Designing a nanobody against a sugar ABC transporter substrate-binding protein

The nanobody covers a mostly helical surface of this Amycolatopsis protein, where nonpolar side chains lie beside charged ones. All structures and outcomes here are computed, and no experiment confirms them.

Target sequence: MLQAQGPTFLPLTADAAARIGASTVLSRAAEADETANACWTSLLAGCSSAARWGLDTRLRRLSEATSVYVGTRWWFSEGSAHRRRVANAQTCIEEAVTEGDGQEFAKAFMGYDHAMACAVVAAGQGHDRHRRS

Starting binder: QVQLVESGGGLVRTGGSLRLSCAASGSTSSIYAMKWYRQAPGLQREWIATILSDDLYIYASSVEGRFTGSRENEETVYLYLNNLEPEDTAVYYCEVRLFGERQTYWGQGTQVTVSS

Modelled complex:
């Protein structure tokens, strides 16, 4: 928790990424969070706009950065449950946007944030083997 | 409303151990994350651990290897403090973030004092 008010939609992911040194994941999470706030504002105003498109792009870039950070092999093997949780949560976000449902948008985003934070941390704990020996 | 109670602090010698607990009550089904912080006299509050799930924890480098988190259930988290040093003397706090809220909730803290 820093800057003006800290992340609204991706606080766990941003915090975890910062603490474990996943700088690209942190950067993409910050961009996605900013766009999520814009999308949220549009949903509350009853508008569906370019902010929706921008959000899809930002979430894709966050997933790509996460895949690079955790490693593609891990992401599709040991981390596949995490990958699926992130993908399912993203679908819930998209459904909430399509329905114009701001409450479901916020709920779905909390699930996404938790799933993404867990993925990043779980992969980082795999790196711990050097410190244990 | 979530109410947090930290406990388990006390006076211990260098090298000693303590178990802290953070118990949350109220709408615990909406707890988003739990974190541990500490604040030593005259210093800024320091993050020391984050609990995301039963087996996913992040620790500050200053305590990694000595402190271990354990989640008993959705309402209670433990922090095991091992090999304590005088520099670990502080008030220890737990923090929760609730679903849908930007604000966080803090307990009143539990004092840990490590003597030489």
């Amino acid at each position: 928790m820093l800057q003006a008010q800290g992340p609204t939609f991706l606080p766990l992911t941003a915090d975890a990424a910062a603490r474990i040194g996943a700088s690209t994941v942190l950067s993409r999470a910050a961009e996605a969070d900013e766009t999520a706030n814009a999308c949220w504002t549009s949903l509350l105003a009853g508008c569906s706009s370019a902010a929706r498109w921008g959000l899809d792009t930002r979430l894709r870039r966050l997933s790509e950065a996460t895949s690079v950070y955790v490693g593609t092999r891990w992401w599709f093997s040991e981390g596949s449950a995490h990958r699926r949780r992130v993908a399912n949560a993203q679908t819930c976000i998209e459904e909430a946007v399509t329905e114009g449902d701001g409450q479901e948008f916020a709920k779905a985003f909390m699930g996404y944030d938790h799933a993404m934070a867990c993925a990043v941390v779980a992969a980082g704990q795999g790196h711990d083997r050097h410190r244990r020996s | 409303q979530v109410q947090l109670v930290e406990s388990g602090g006390g006076l211990v010698r260098t090298g000693g151990s303590l178990r802290l607990s953070c118990a949350a009550s109220g709408s615990t089904s909406s707890i988003y994350a739990m974190k541990w912080y500490r604040q030593a006299p005259g210093l800024q509050r320091e993050w020391i651990a984050t609990i995301l799930s039963d087996d996913l924890y992040i620790y500050a480098s200053s305590v990694e290897g000595r402190f271990t988190g354990s989640r008993e259930n959705e309402e209670t988290v433990y922090l095991y403090l091992n090999n304590l040093e005088p520099e670990d003397t502080a008030v220890y706090y737990c923090e929760v973030r609730l679903f849908g809220e930007r604000q966080t909730y803090w307990g009143q803290g539990t004092q840990v004092t490590v003597s030489s």

Numbering runs sequentially along each chain, without an antibody scheme. At the start, the binder's CDR1 loop rests on target Leu12 and Met110, with binder Lys35 forming a salt bridge to target Asp15. CDR2 covers the target helix bearing Cys118 and Val121, while CDR3 reaches target Thr8, Pro11 and Lys107. Each mutant is made from the best design so far and compared with it, and the changes named are always in the binder.

1. Does binding suffer with tryptophan in place of Tyr32, phenylalanine in place of Ile58 and tryptophan in place of Phe99? Prediction: yes, it weakens. In CDR1, Trp32 gives up target Leu12 and meets His114. Phe58 in CDR2 adds target Arg19, and Trp99 in CDR3 adds target Met110. The pose shifts, so the larger rings may be displacing the binder despite their new contacts.

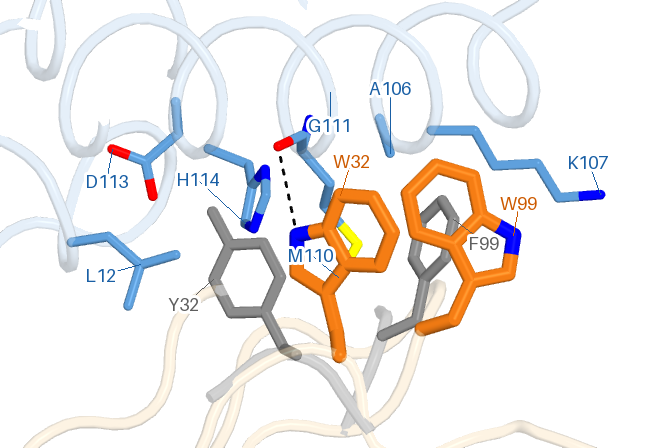
Tryptophans at binder positions 32 and 99 near target Leu12, Lys107, Met110 and His114, with old side chains gray, new ones orange and target residues blue. Throughout, dashed lines are the polar contacts of just the one model drawn; some don't hold up in repeat predictions, and the text doesn't count them.

2. Do valine in place of Leu56 and leucine in place of Phe99 help or harm? Prediction: they harm binding. Leu56, in CDR2, lies against target Cys118, Val121 and Ala122. The mutant sits differently, with Val56 grazing target Trp53 and Arg58, and Leu99 moving from target Lys107 to Leu26 and Ser27. The smaller side chains may hold the original site less well.

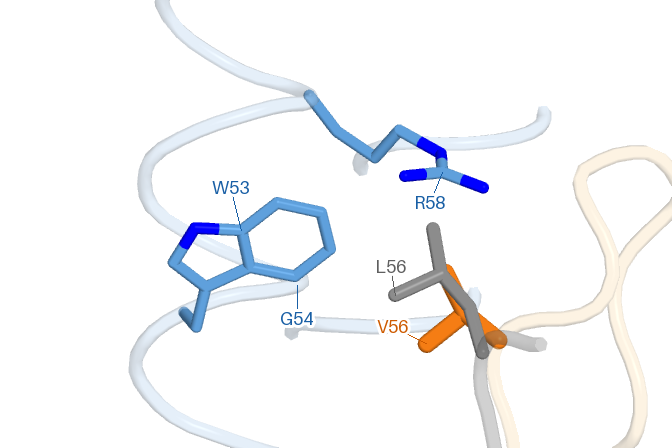
Valine in place of Leu56 near target Trp53, Gly54 and Arg58, with the old binder overlaid on the mutant's pose.

3. With glutamine in place of Leu52, leucine in place of Ile58 and tyrosine in place of Phe99, does binding go down? Prediction: yes, sharply. The model finds no dependable placement for the binder. Leu52, in CDR2, normally fits against target Ala117, Cys118 and Val121, a nonpolar patch that plausibly suits glutamine poorly, though the other changes could also contribute.

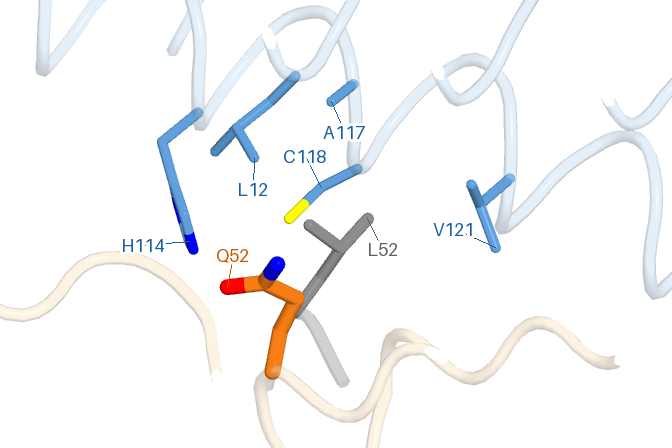
Glutamine in place of Leu52, overlaid on the earlier pose beside target His114, Ala117, Cys118 and Val121.

4. Are arginine in place of Tyr57 and isoleucine in place of Leu98 worth keeping? Prediction: no, binding declines. The binder takes another pose, losing the backbone hydrogen bond between Tyr57 in CDR2 and target Gln125. Arg57 only brushes target Ala50, and position 98 in CDR3 loses its faint contact with target Met110. These contacts do not explain the move.

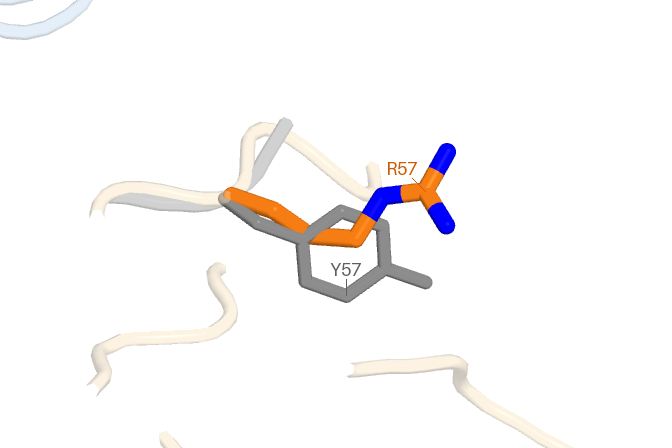
Arginine in place of Tyr57, with the old binder overlaid on the mutant's pose and no target residue near enough to draw.

5. Is binding hurt by isoleucine in place of Thr28, isoleucine in place of Ala33 and glutamate in place of Ser53? Prediction: no, it improves. Ser53 in CDR2 has no lasting contact, whereas Glu53 forms a salt bridge with target Arg85 and lies against Cys118. In CDR1, Ile33 stays on target Leu12 and position 28 remains unengaged. As the pose shifts, binder Phe99 gains target His114 and binder Arg97 leaves target Pro11. The charge pair is a likely contributor, but it is not tested alone. All three changes carry forward.

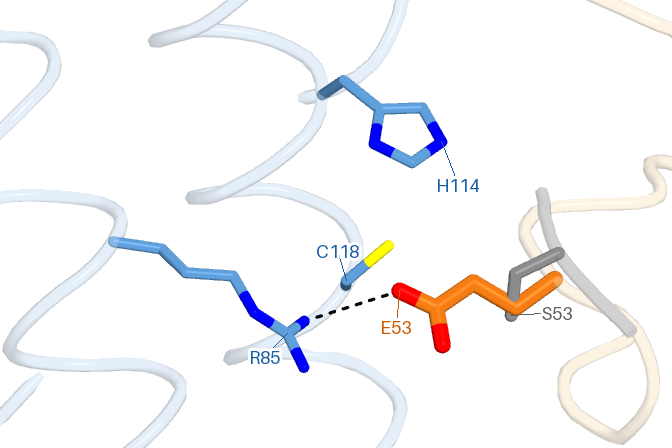
Glutamate in place of Ser53, with target Arg85, His114 and Cys118.

6. What do alanine in place of Leu56 and tyrosine in place of Leu98 do to binding? Prediction: they harm it greatly, and no reliable pose emerges. Alanine is probably too short to cover target Cys118, Val121 and Ala122 as leucine does. Leu98 only skims target Met110, but a bulky ring there might disturb CDR3.

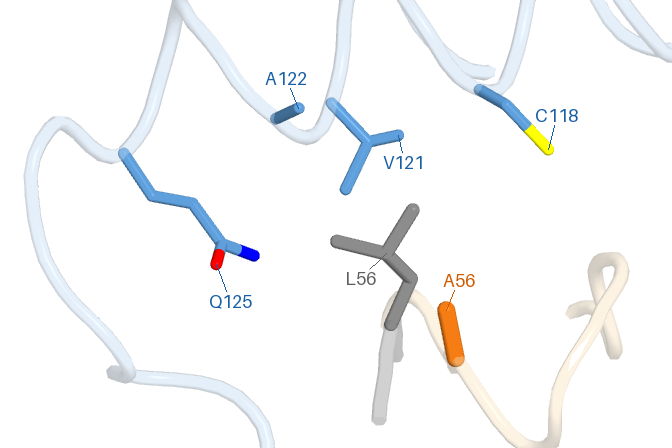
Alanine in place of Leu56, with target Cys118, Val121, Ala122 and Gln125.

7. Does binding drop with methionine in place of both Ile58 and Tyr59? Prediction: no, it rises. Met58 keeps isoleucine's contacts with target Ala16, Arg19 and Val121 and also reaches Asp15, perhaps because it is longer and more flexible. Its CDR2 neighbor at position 59, previously unengaged, now makes a backbone hydrogen bond to target Arg19, although binder Tyr57 loses its bond to target Gln125. Both methionines join the best design so far.

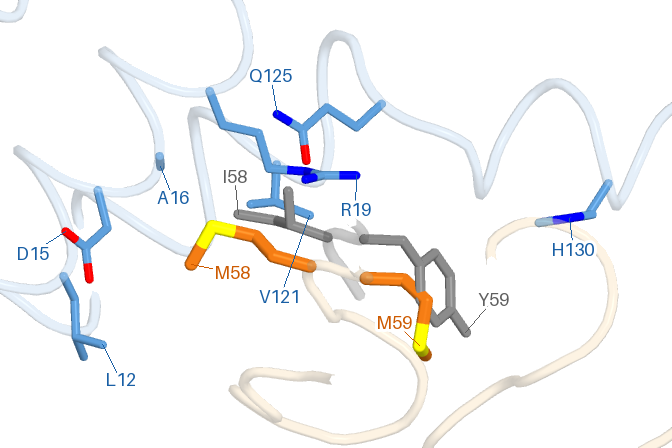
Methionines at binder positions 58 and 59, with target Asp15, Ala16, Arg19 and Val121.

8. Would serine in place of Glu53 and asparagine in place of Leu56 be worth adopting? Prediction: no, binding weakens. Returning to serine removes the salt bridge with target Arg85. Asn56 hydrogen bonds to the backbone of target Cys118 and still touches Val121, but loses Ala122. The new bond apparently cannot repay the lost charge pair and nonpolar cover.

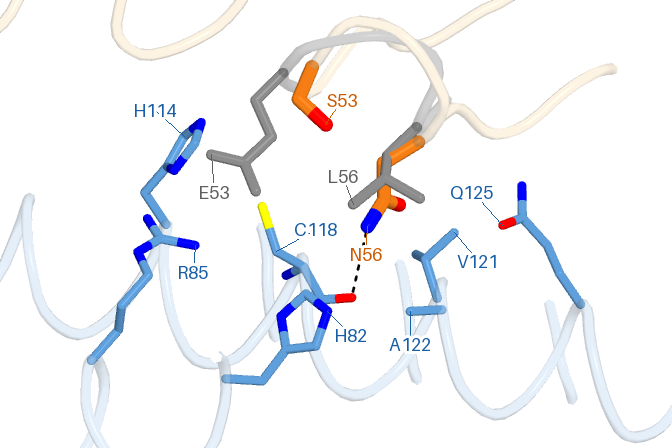
Serine in place of Glu53 and asparagine in place of Leu56, with target Arg85, Cys118, Val121 and Ala122.

9. Do proline in place of Leu52, tyrosine in place of Phe99 and proline in place of Glu101 hurt binding? Prediction: yes, severely, leaving no trustworthy pose. Leu52 bridges target Leu12 and the Cys118 helix, and its backbone hydrogen bonds to target His114. Proline restricts the backbone and lacks an amide hydrogen, so it may upset this fit. The CDR3 changes could matter too, since Phe99 rests on target Met110 and His114, and Glu101 grazes the same methionine.

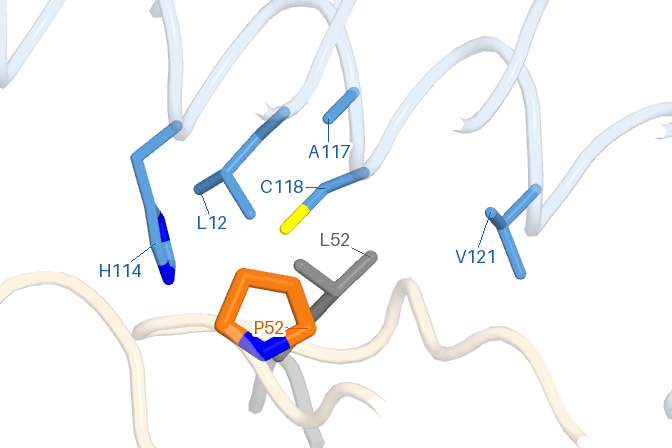
Proline in place of Leu52, overlaid on the earlier pose beside target Leu12, His114, Cys118 and Val121.

10. Are leucine in place of Ile33, serine in place of Arg97 and tryptophan in place of Phe99 helpful or harmful? Prediction: harmful. Leu33 still meets target Leu12, Ser97 loses arginine's light touch on target Thr8 and Met110, and Trp99 trades target His114 for Gly111. The binder's Lys35 also loses its salt bridge to target Asp15, and its Met58 leaves target Val121, suggesting a wider loosening of the fit.

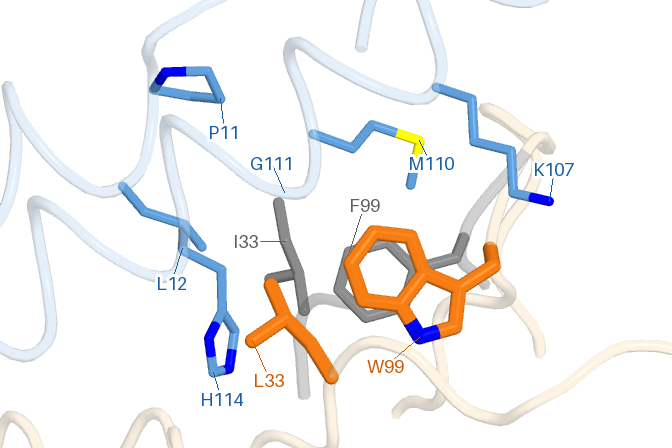
Leucine in place of Ile33 and tryptophan in place of Phe99, with target Leu12, Met110, Gly111 and His114.

11. After putting phenylalanine in place of Tyr32 and tyrosine in place of Arg97, does binding fall? Prediction: yes, steeply. Tyr32 nestles among target Leu12, Met110, Asp113 and His114 and hydrogen bonds to Asp113. Phe32 lacks the hydroxyl and holds none of these contacts. Tyr97 bonds to the backbone of target Thr8 and meets Pro11, but the shifted pose brings binder Lys35 near target Arg19, where like charges may repel.

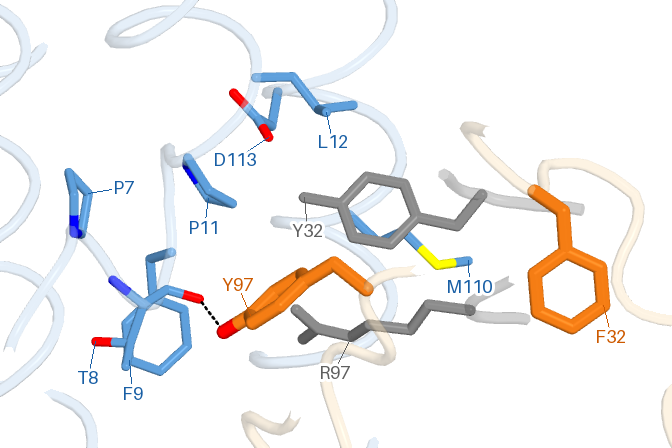
Phenylalanine in place of Tyr32 and tyrosine in place of Arg97, with target Thr8, Pro11, Leu12 and Asp113.

12. Should phenylalanine in place of Leu56 and valine in place of Arg102 be kept? Prediction: no, binding declines greatly. Phe56 retains target Val121 and Ala122 but exchanges Cys118 for His82, and binder Phe99 slips off target His114. Position 102 in CDR3 has no regular contact before or after. The ring may fit less well than leucine, though the contacts hardly explain so large a loss.

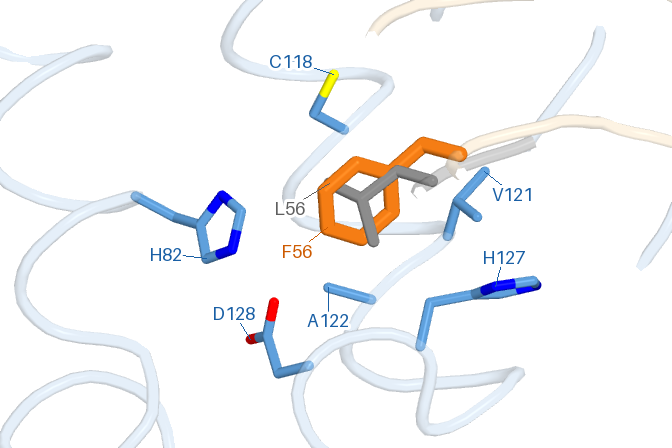
Phenylalanine in place of Leu56, with target His82, Cys118, Val121 and Ala122.

13. Is there a cost to glycine in place of Asp55, arginine in place of Tyr57 and isoleucine in place of Met58? Prediction: yes, binding weakens. Position 55 stays out of contact, but the binder relocates. Arg57 loses tyrosine's packing and backbone bond with target His127, and Ile58 lands on target Thr35, Ala38 and Trp53. Isoleucine occupies the original site in earlier designs, while both Arg57 mutants change pose, which casts suspicion on the arginine.

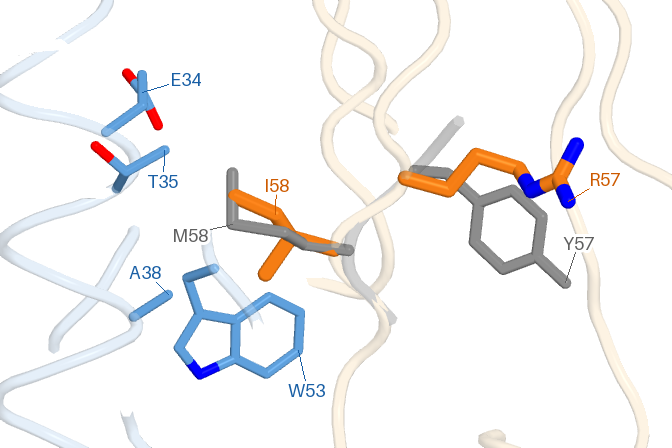
Arginine in place of Tyr57 and isoleucine in place of Met58 near target Thr35, Ala38 and Trp53, with the old binder overlaid on the mutant's pose.

14. How does binding respond to lysine in place of Tyr32 and aspartate in place of Glu53? Prediction: it suffers badly. Lys32 only grazes target Leu12 and His114 and makes no bond to Asp113. Asp53 keeps the negative charge but loses target Arg85, perhaps because it is shorter. The pose shifts, also breaking the salt bridge between binder Lys35 and target Asp15.

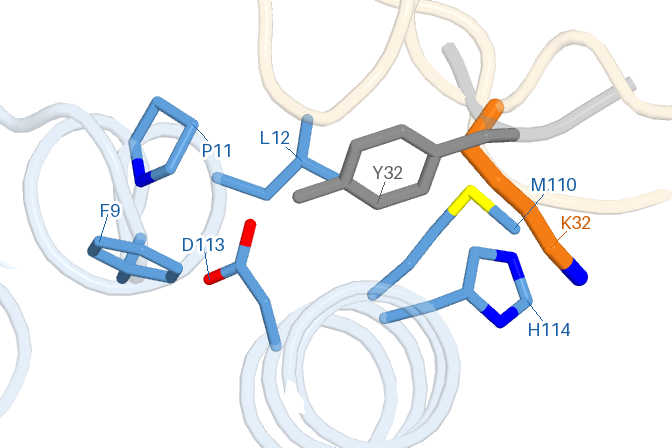
Lysine in place of Tyr32, with target Leu12, Met110, Asp113 and His114.

15. Does binding decrease with tryptophan in place of Glu53, lysine in place of Tyr57 and histidine in place of Arg97? Prediction: yes, by a wide margin. Trp53 cannot form the salt bridge to target Arg85, and Lys57 lets go of target His127. His97 meets target Pro11, but in the shifted pose binder Tyr32 leaves target Leu12 and His114, and binder Leu52 loses its backbone bond. Removing these CDR2 contacts may unsettle the rest.

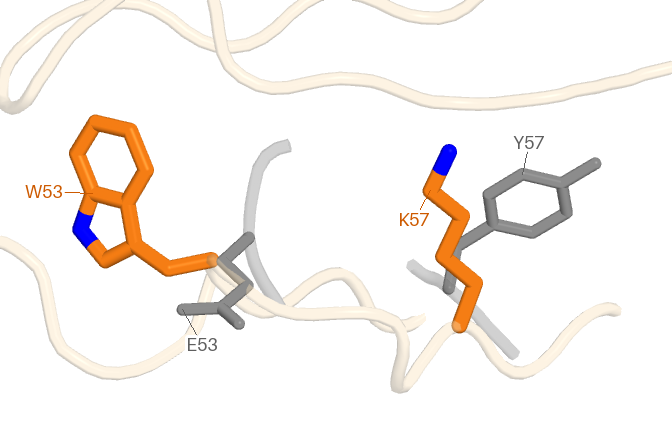
Tryptophan in place of Glu53 and lysine in place of Tyr57, with the old binder overlaid on the mutant's pose and no target residue near enough to draw.

The best design overall is mutant 7, which carries Ile28, Ile33, Glu53, Met58 and Met59. It is predicted to bind far better than the starting binder, with a confidently modelled interface.

Final binder: QVQLVESGGGLVRTGGSLRLSCAASGSISSIYIMKWYRQAPGLQREWIATILEDDLYMMASSVEGRFTGSRENEETVYLYLNNLEPEDTAVYYCEVRLFGERQTYWGQGTQVTVSS

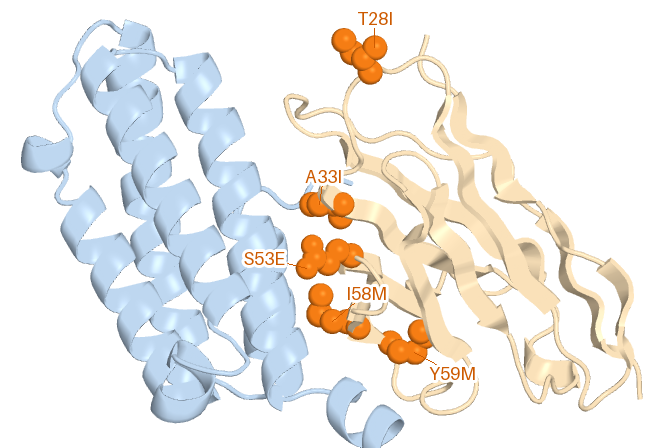
The whole final complex, with the target pale blue, the binder pale orange and side chains that differ from the start as orange spheres.

What does this target want? Every mutant combines changes, so preferences at single positions are inferences. The predictions favor a nonpolar center, with binder Leu52 and Leu56 over target Cys118 and Val121, and flexible Met58 reaching toward target Asp15 and Arg19. Beside it, they favor binder Ile33 on target Leu12, Phe99 on target Met110 and His114, and Tyr32 with its hydrogen bond to target Asp113.

Around this center they favor matched charges: binder Glu53 with target Arg85, binder Lys35 with target Asp15, and the binder's framework Glu64 with target Arg19. Backbone bonds from binder Tyr57 to target His127 and from binder Met59 to target Arg19 complete the edge.

The predictions argue against polar residues or proline at binder position 52, smaller, polar or aromatic ones at 56, positive charge at 57, shortening or neutralizing Glu53, and replacing Tyr32 or Phe99, even with another ring.